Student: The target is the cell division protein ZapA from an unclassified Bdellovibrionales bacterium: MLEAAKHVHNVQVAGLSLKLRSSHNAQTVSELIKIVDEKVKDVMGANRTVSFQNALLLAALNIAEELFLLKKTATTEFDKIEERTRIILDQIEDVSATTN

The starting binder is a nanobody, numbered sequentially along its chain: QVQLVESGGRLVQTGGSLRLSCAASGDTFSLYDMGWFRQAPGKEREFVAAINWSGSSTYYADSVAGRFTISRDNAKNTVALQMNSLKPEDTAIYYCAADGIITTADDMDYWGQGTQVTVSS

In silico complex, binder last:
Amino acid sequence: MLEAAKHVHNVQVAGLSLKLRSSHNAQTVSELIKIVDEKVKDVMGANRTVSFQNALLLAALNIAEELFLLKKTATTEFDKIEERTRIILDQIEDVSATTN
Amino acid sequence: QVQLVESGGRLVQTGGSLRLSCAASGDTFSLYDMGWFRQAPGKEREFVAAINWSGSSTYYADSVAGRFTISRDNAKNTVALQMNSLKPEDTAIYYCAADGIITTADDMDYWGQGTQVTVSS
Repeated sequence: MLEAAKHVHNVQVAGLSLKLRSSHNAQTVSELIKIVDEKVKDVMGANRTVSFQNALLLAALNIAEELFLLKKTATTEFDKIEERTRIILDQIEDVSATTN
Repeated sequence: QVQLVESGGRLVQTGGSLRLSCAASGDTFSLYDMGWFRQAPGKEREFVAAINWSGSSTYYADSVAGRFTISRDNAKNTVALQMNSLKPEDTAIYYCAADGIITTADDMDYWGQGTQVTVSS
């Protein structure tokens, strides 16, 4: 077992008591739990009759959506940086050619 | 789903060195903590070494501390175990294993098939 690499955290997530094993420290686990708790709270606040199970599923989908959009944004910004770098390199070559 | 394949196990002399490699395929490798376990004939499988998902923390069984070094390369999806000052007691099948960074399970999520290391006197 990787028990030596994992820390045990006795936590509450969305009102449920859980025993988690993680290589993250307690502060990181707490921050992750806070994200989940806030999403569940938002879903239940917007629909006061939603079941707990459905609230969890919707919270998970909201987190997945944010992750998906973040990945798309990061890919777009990387592509922009790559193109600007190529343009700059071409400009350096043009300057070298005109200074002979 | 992650598939793990160990390589590099062979016969070596006492005091020798050997490097094991574990290649991972499937899901994103950086989502897993990795470890090496070993099982000698007639004994239970025992922990050898572990490395967290980022490579920032490493852990070793007392019996191998100072002699073995675990490392990972997330760009190549590999984990390695450098074994120095080998002893006959290190003779075993060595298994690569992967576990989720956050889990409620007691067991490792994925296991390789193992590679044989034999240390002769």

How does it sit?

Tutor: Its CDR3 runs along target R21 to H24, making backbone hydrogen bonds. Binder D33 and D99 form salt bridges with target K6, and D99 also pairs with R21. Framework and CDR2 side chains cover the target's N-terminal M1, L2, A4 and A5. All structures and outcomes here are computational estimates, and none has been measured. We compare each variant with the best design so far, the parent.

Student: Binder Y59 in CDR2 rests on target A4 and A5. In CDR3, D99 pairs with K6 and R21, and M108 touches L2. Do Y59R, D99N and M108E disrupt association?

Tutor: Yes, association is predicted to suffer, and no reliable pose emerges. Neutralizing D99 and putting charges against nonpolar residues could both contribute.

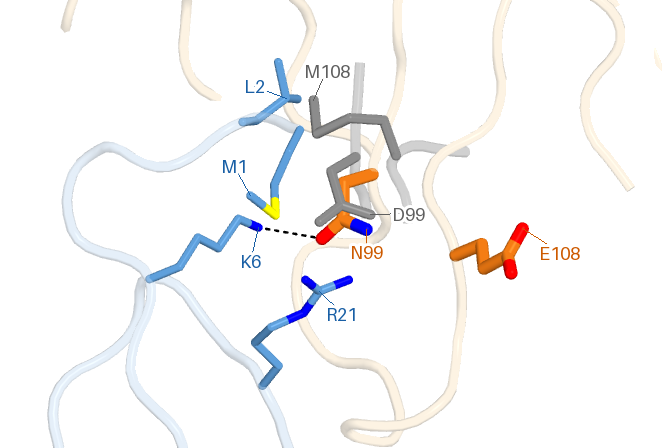
D99N and M108E near target M1, L2, K6 and R21, with old side chains gray, new ones orange and target residues blue. Only one of the repeated predictions is pictured each time, with dashes for its possible hydrogen bonds; the description keeps to bonds found in a majority of the models.

Student: D33 in CDR1 engages target K6 and S23, G100's backbone bonds to K6, and I102 lies against L20 and H24. Do D33E, G100Y and I102E make a weaker binder?

Tutor: Yes, weaker by prediction, with no dependable placement. Tyrosine may crowd the loop, and glutamate seems a poor neighbor for L20.

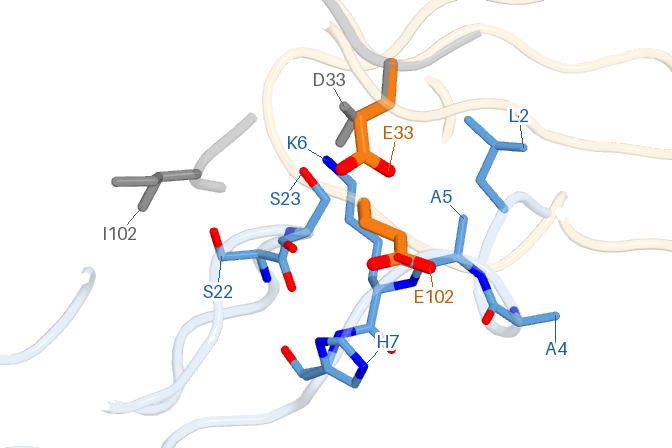
I102E and D33E overlaid on the parent's pose, near target K6, S22 and S23.

Student: I101 bonds through its backbone to target K6, S22 and S23 and touches H24, while D107 touches M1. Would Y59E, I101M and D107F change binding?

Tutor: Yes, it is expected to weaken, and the pose is uncertain. Glutamate may cover target A4 and A5 less well than Y59's ring.

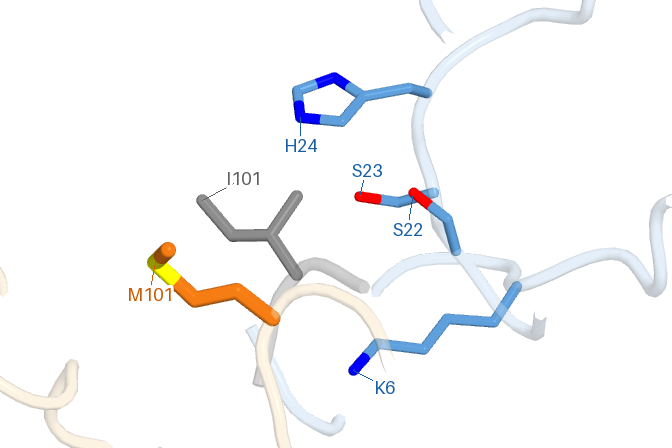
I101M beside target K6, S22, S23 and H24.

Student: A50 in CDR2 touches target L2. Do A50P, Y59F over the target's alanines and G100L beside K6 disrupt association?

Tutor: Yes, the prediction is poorer, without a trustworthy pose. Proline could distort its strand, and leucine may not fit where glycine does.

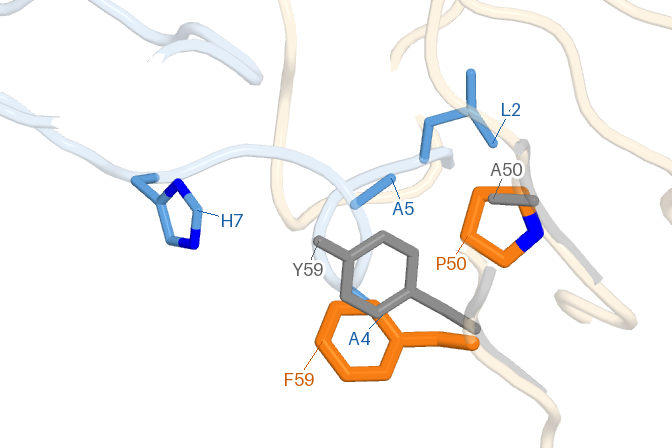
Y59F and A50P overlaid on the parent's pose, near target L2, A4 and A5.

Student: Do Y59I, over target A4 and A5, and I101L and I102N, both beside H24, weaken the binder?

Tutor: Yes, it is modelled as weaker, with no settled position. Losing I102's hydrophobic contact with target L20 is one possible cause.

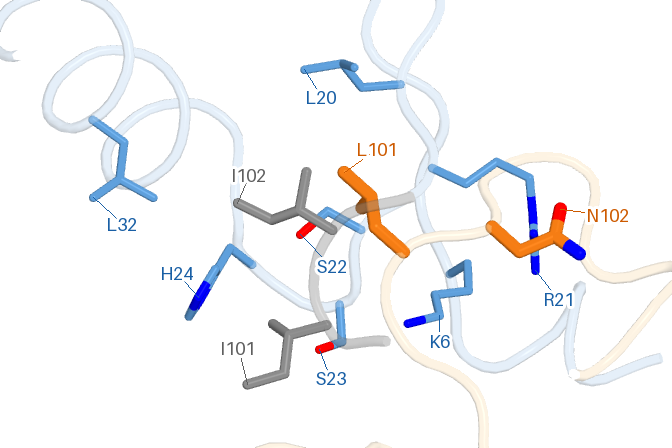
I101L and I102N overlaid on the parent's pose, near target L20, S22 and H24.

Student: A50 touches target L2, and A105's backbone bonds to R21. Would A50Y and A105Y alter binding?

Tutor: Yes, predicted binding falls, and the pose is unreliable. This parent may not accommodate both rings, though there are no contacts to confirm that.

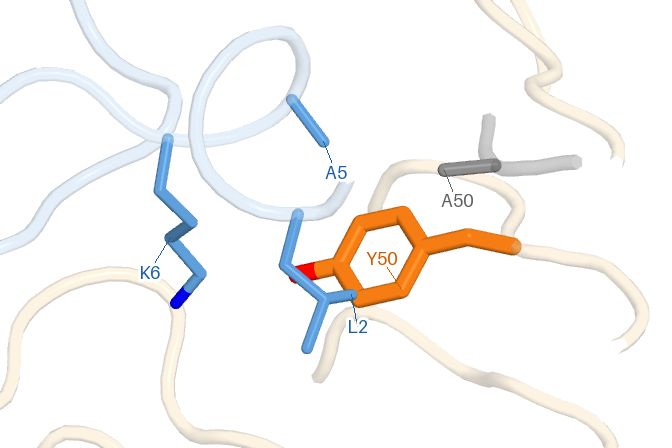
A50Y near target L2, A5 and K6.

Student: I101 meets target H24, T104 grazes K19 and L20, and D107 touches M1. Do I101Y, T104D and D107W disrupt association?

Tutor: Yes, computed association declines, with no convincing arrangement. Bulky rings might displace CDR3.

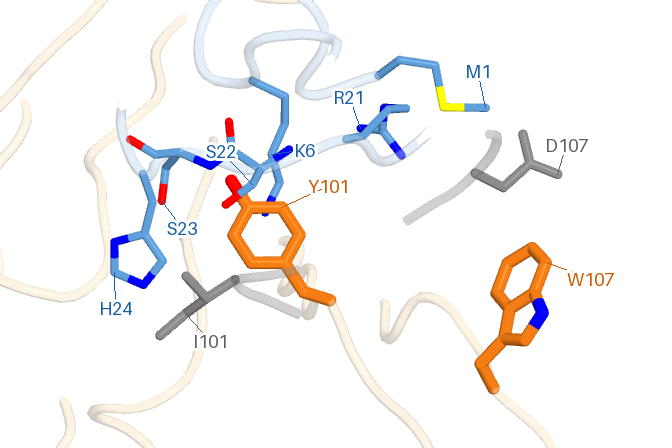
I101Y and D107W overlaid on the parent's pose, near target M1, K6 and H24.

Student: Do I101S by target H24, T104M by K19 and L20, and A105Y by R21 make a weaker binder?

Tutor: No, a stronger one is predicted, and it becomes the parent. S101 keeps backbone bonds to target S22 and S23 but leaves K6 and H24. M104 reaches L18. Y105 lies against V8 and K19, adds a backbone bond to K19 and keeps the one to R21. Binder D107 also bonds to R21, while F47, A50 and M108 loosen from L2. Longer pairing with the target's strand may outweigh those losses, but no substitution can take sole credit.

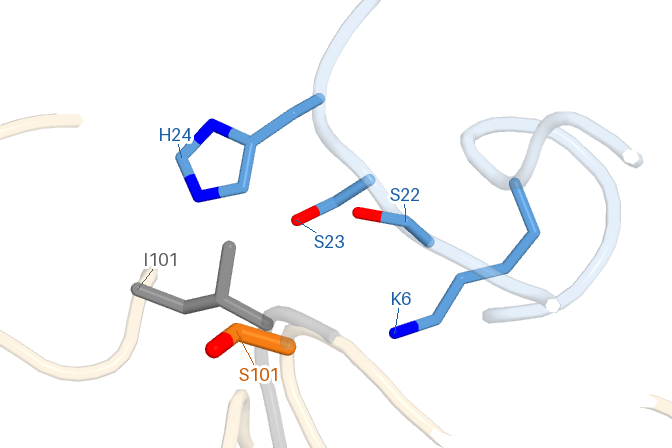
I101S beside target K6, S22, S23 and H24.

Student: Binder A50 and A97 now only brush target L2. Would A50Y and A97N change binding?

Tutor: Yes, it is predicted to strengthen, so both carry forward. Y50 covers target L2 and A5, while N97 makes no lasting contact. The ring plausibly fills space near L2. Y50 and Y105 fared poorly together in the starting design, so their surroundings seem to matter.

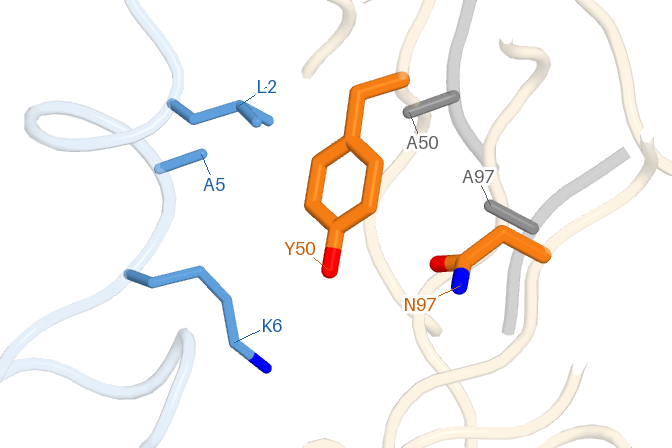
A50Y and A97N near target L2, A5 and K6.

Student: D99 pairs with target K6 and R21, and T103 rests on R21, bonding backbone to backbone. Do D99Y and T103D disrupt association?

Tutor: Yes, severely in the prediction. Y99 touches target L2 and K6 but cannot form the salt bridges. D103 keeps the old contacts, and it and binder D109 gain salt bridges to R21, while Y105 loses its bond there. Acids elsewhere apparently cannot replace one placed between K6 and R21.

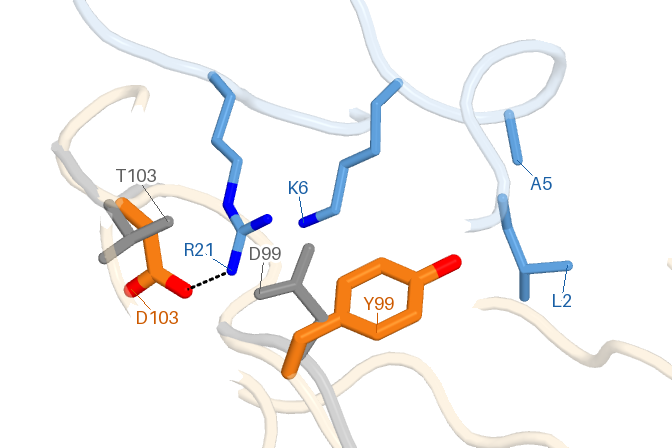
T103D and D99Y near target L2, K6 and R21.

Student: S101 bonds to target S22 and S23, and Y105 contacts V8, K19 and R21. Do S101I and Y105W weaken the binder?

Tutor: Yes, it is expected to be far weaker, with no credible pose. Either enlargement might disturb the backbone pairing.

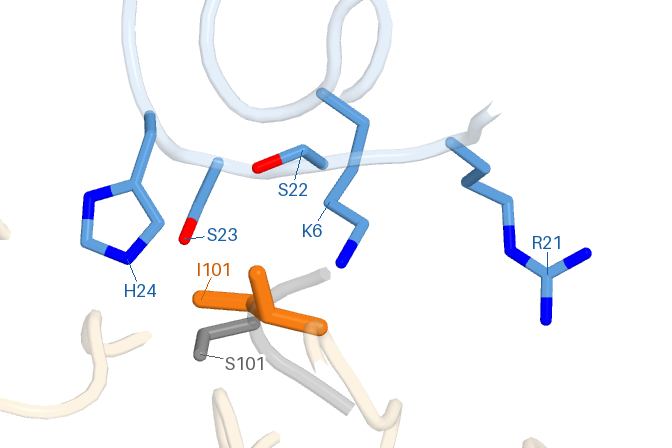
S101I overlaid on the parent's pose, near target K6, S22, S23 and H24.

Student: Y50 covers target L2 and A5, Y105 covers V8 and K19, and M108 grazes R21. Would Y50N, Y105S and M108N shift binding?

Tutor: Yes, toward weaker predicted binding. S105 keeps the tyrosine's contacts and N108 still grazes R21, but N50 loses its hold. Binder D33, F37 and W53 also release target S23, L2 and H24, respectively. That points toward the missing ring at 50.

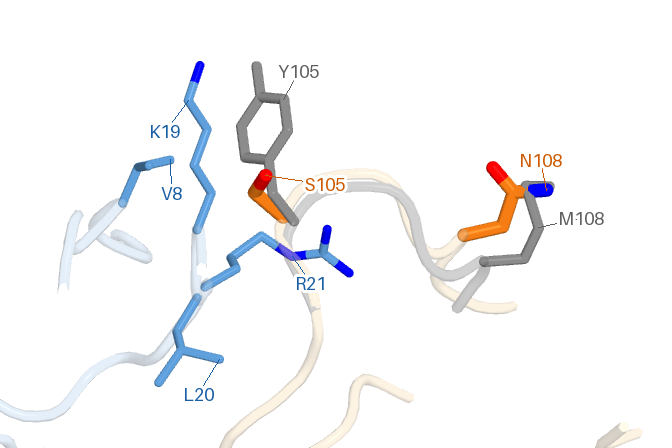
Y105S and M108N near target V8, K19 and R21.

Student: Do Y59R over the target's alanines, D99Y at the K6 and R21 salt bridges, and S101T beside S22 and S23 disrupt association?

Tutor: Yes, predicted association drops sharply, leaving the pose unresolved. Losing D99's charge is again a suspect, so threonine cannot be judged separately.

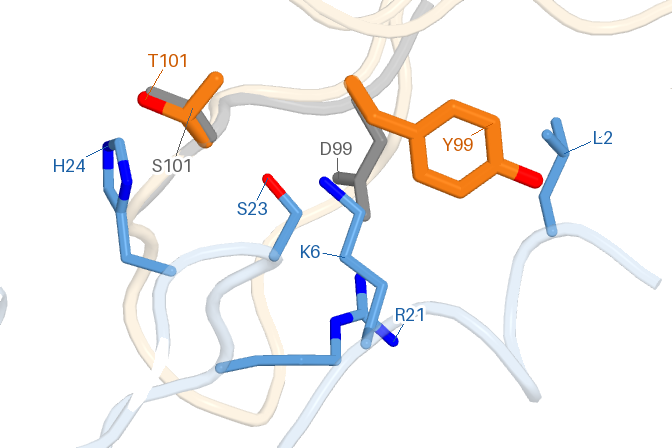
S101T and D99Y near target K6, R21 and S23.

Student: D109 only skims target R21. Do Y50L by L2, Y105G by V8 and K19, and D109M make a weaker binder?

Tutor: Yes, much weaker as modelled. L50 touches only target A5, G105 keeps only the R21 bond, and M109 brushes E3 and R21. Binder F47 gains A5 and D106 pairs with R21, but F37 leaves L2, W53 leaves H24 and S101 loses S22. Removing both rings probably loosens the fit across the interface.

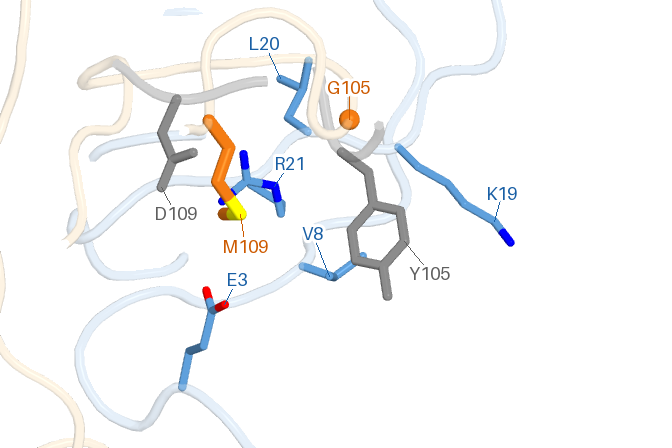
Y105G and D109M near target E3, V8, K19 and R21.

Student: D33 holds target K6 and S23, Y50 covers L2 and A5, and I102 now touches L20 and S22. Would D33T, Y50N and I102N affect binding?

Tutor: Yes, a large loss is predicted, with no reliable placement. Giving up a charge and hydrophobic cover together may explain it.

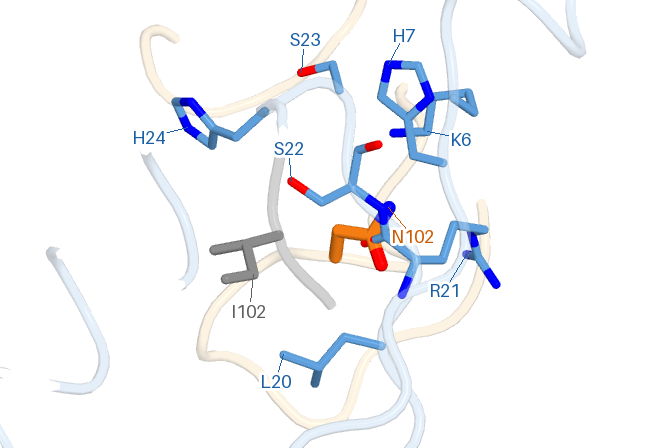
I102N overlaid on the parent's pose, near target L20, S22 and H24.

Student: Do Y59M over target A4 and A5, S101Y by S22 and S23, and D109W near R21 disrupt association?

Tutor: Yes, greatly, by prediction, and the pose is doubtful. Crowding at 101 would fit the other variants with large residues there, though each has further substitutions.

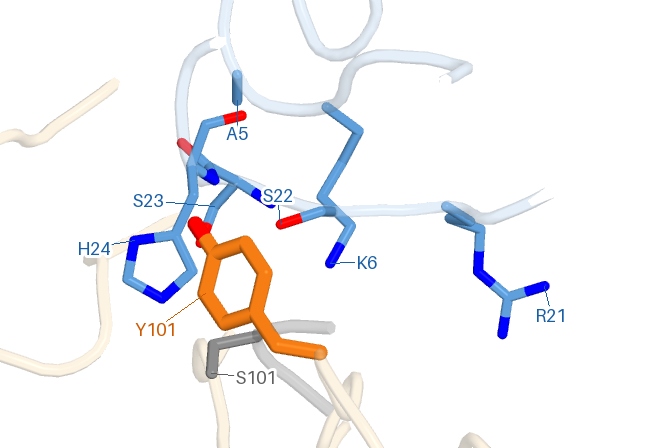
S101Y overlaid on the parent's pose, near target K6, S22, S23 and H24.

Student: Do D33E at target K6, I102L against L20 and S22, and T103D against R21 weaken the binder?

Tutor: Yes, it is computed to be far weaker, without a dependable pose. The first two preserve chemistry, so exact length and branching may matter, or D103 may be responsible.

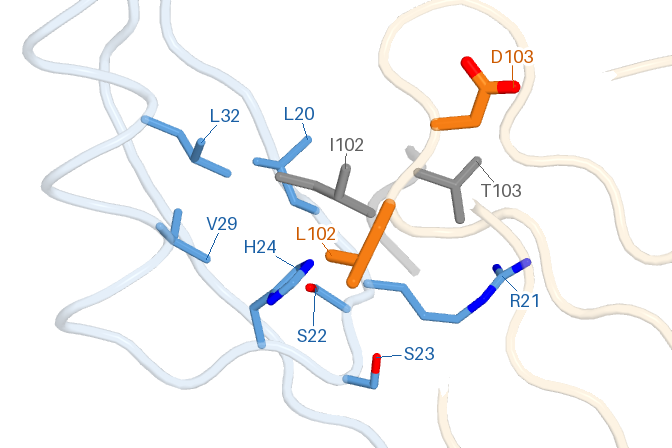
I102L and T103D overlaid on the parent's pose, near target L20, R21 and S22.

Student: Would D33S at target K6 and S23, Y59F over A4 and A5, and D109I near R21 change binding?

Tutor: Yes, expected binding falls steeply, and no clear pose remains. Serine cannot form D33's salt bridge, which seems the likeliest cost.

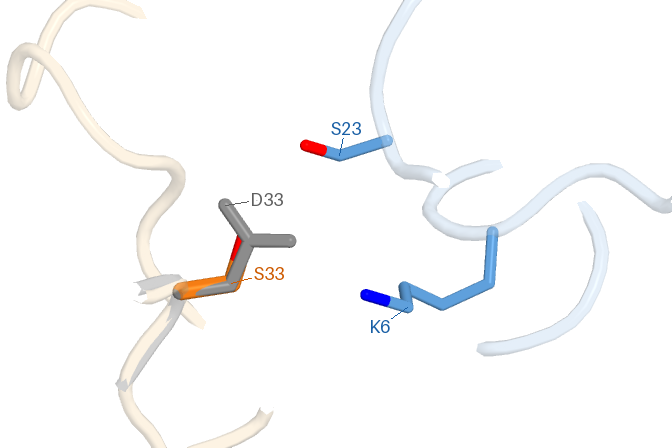
D33S overlaid on the parent's pose, near target K6 and S23.

Student: In CDR2, W53 touches target H24, S54 has no lasting contact, and Y59 covers A4 and A5. Do W53F, S54D and Y59W disrupt association?

Tutor: No, association is predicted to improve, and all three are kept. F53 still touches target H24, W59 covers the same alanines, and D54 makes no persistent contact. The broader ring at 59 might fit better, but these unchanged contacts do not explain the gain.

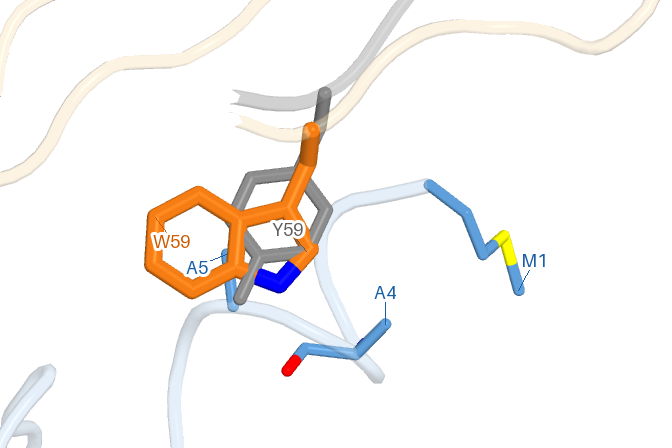
Y59W beside target M1, A4 and A5.

Student: Which design is best overall?

Tutor: That last variant, carrying A50Y, W53F, S54D, Y59W, A97N, I101S, T104M and A105Y. Its predicted binding is far better than the start's, though confidence in the interface is only moderate.

Its sequence is: QVQLVESGGRLVQTGGSLRLSCAASGDTFSLYDMGWFRQAPGKEREFVAYINFDGSSTWYADSVAGRFTISRDNAKNTVALQMNSLKPEDTAIYYCNADGSITMYDDMDYWGQGTQVTVSS

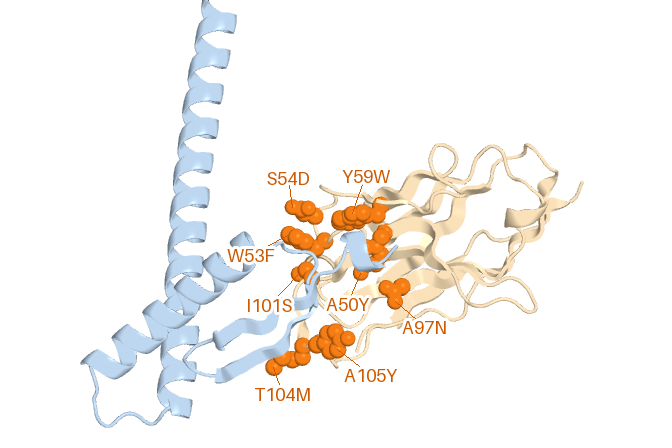
The whole final complex, with the target pale blue, the binder pale orange and side chains that differ from the start as orange spheres.

Student: What does this target want from a binder?

Tutor: The predictions favor aspartates at binder 33 and 99 to meet target K6, with D99 also reaching R21. They favor a CDR3 whose backbone pairs with target K19, R21 and S23: glycine at 100, small serine at 101 and threonine at 103, alongside I102 against L20, M104 against L18 and Y105 over V8 and K19. Aromatic side chains at binder 37, 47, 50 and 59 cover the target's N-terminal patch, and another at 53 meets H24.

They disfavor replacing either aspartate, adding bulk at 100 or 101, putting polar residues at 102 or charges at 59, and shrinking Y50 or Y105. Every variant combines substitutions, so each preference is an inference that may depend on its neighbors.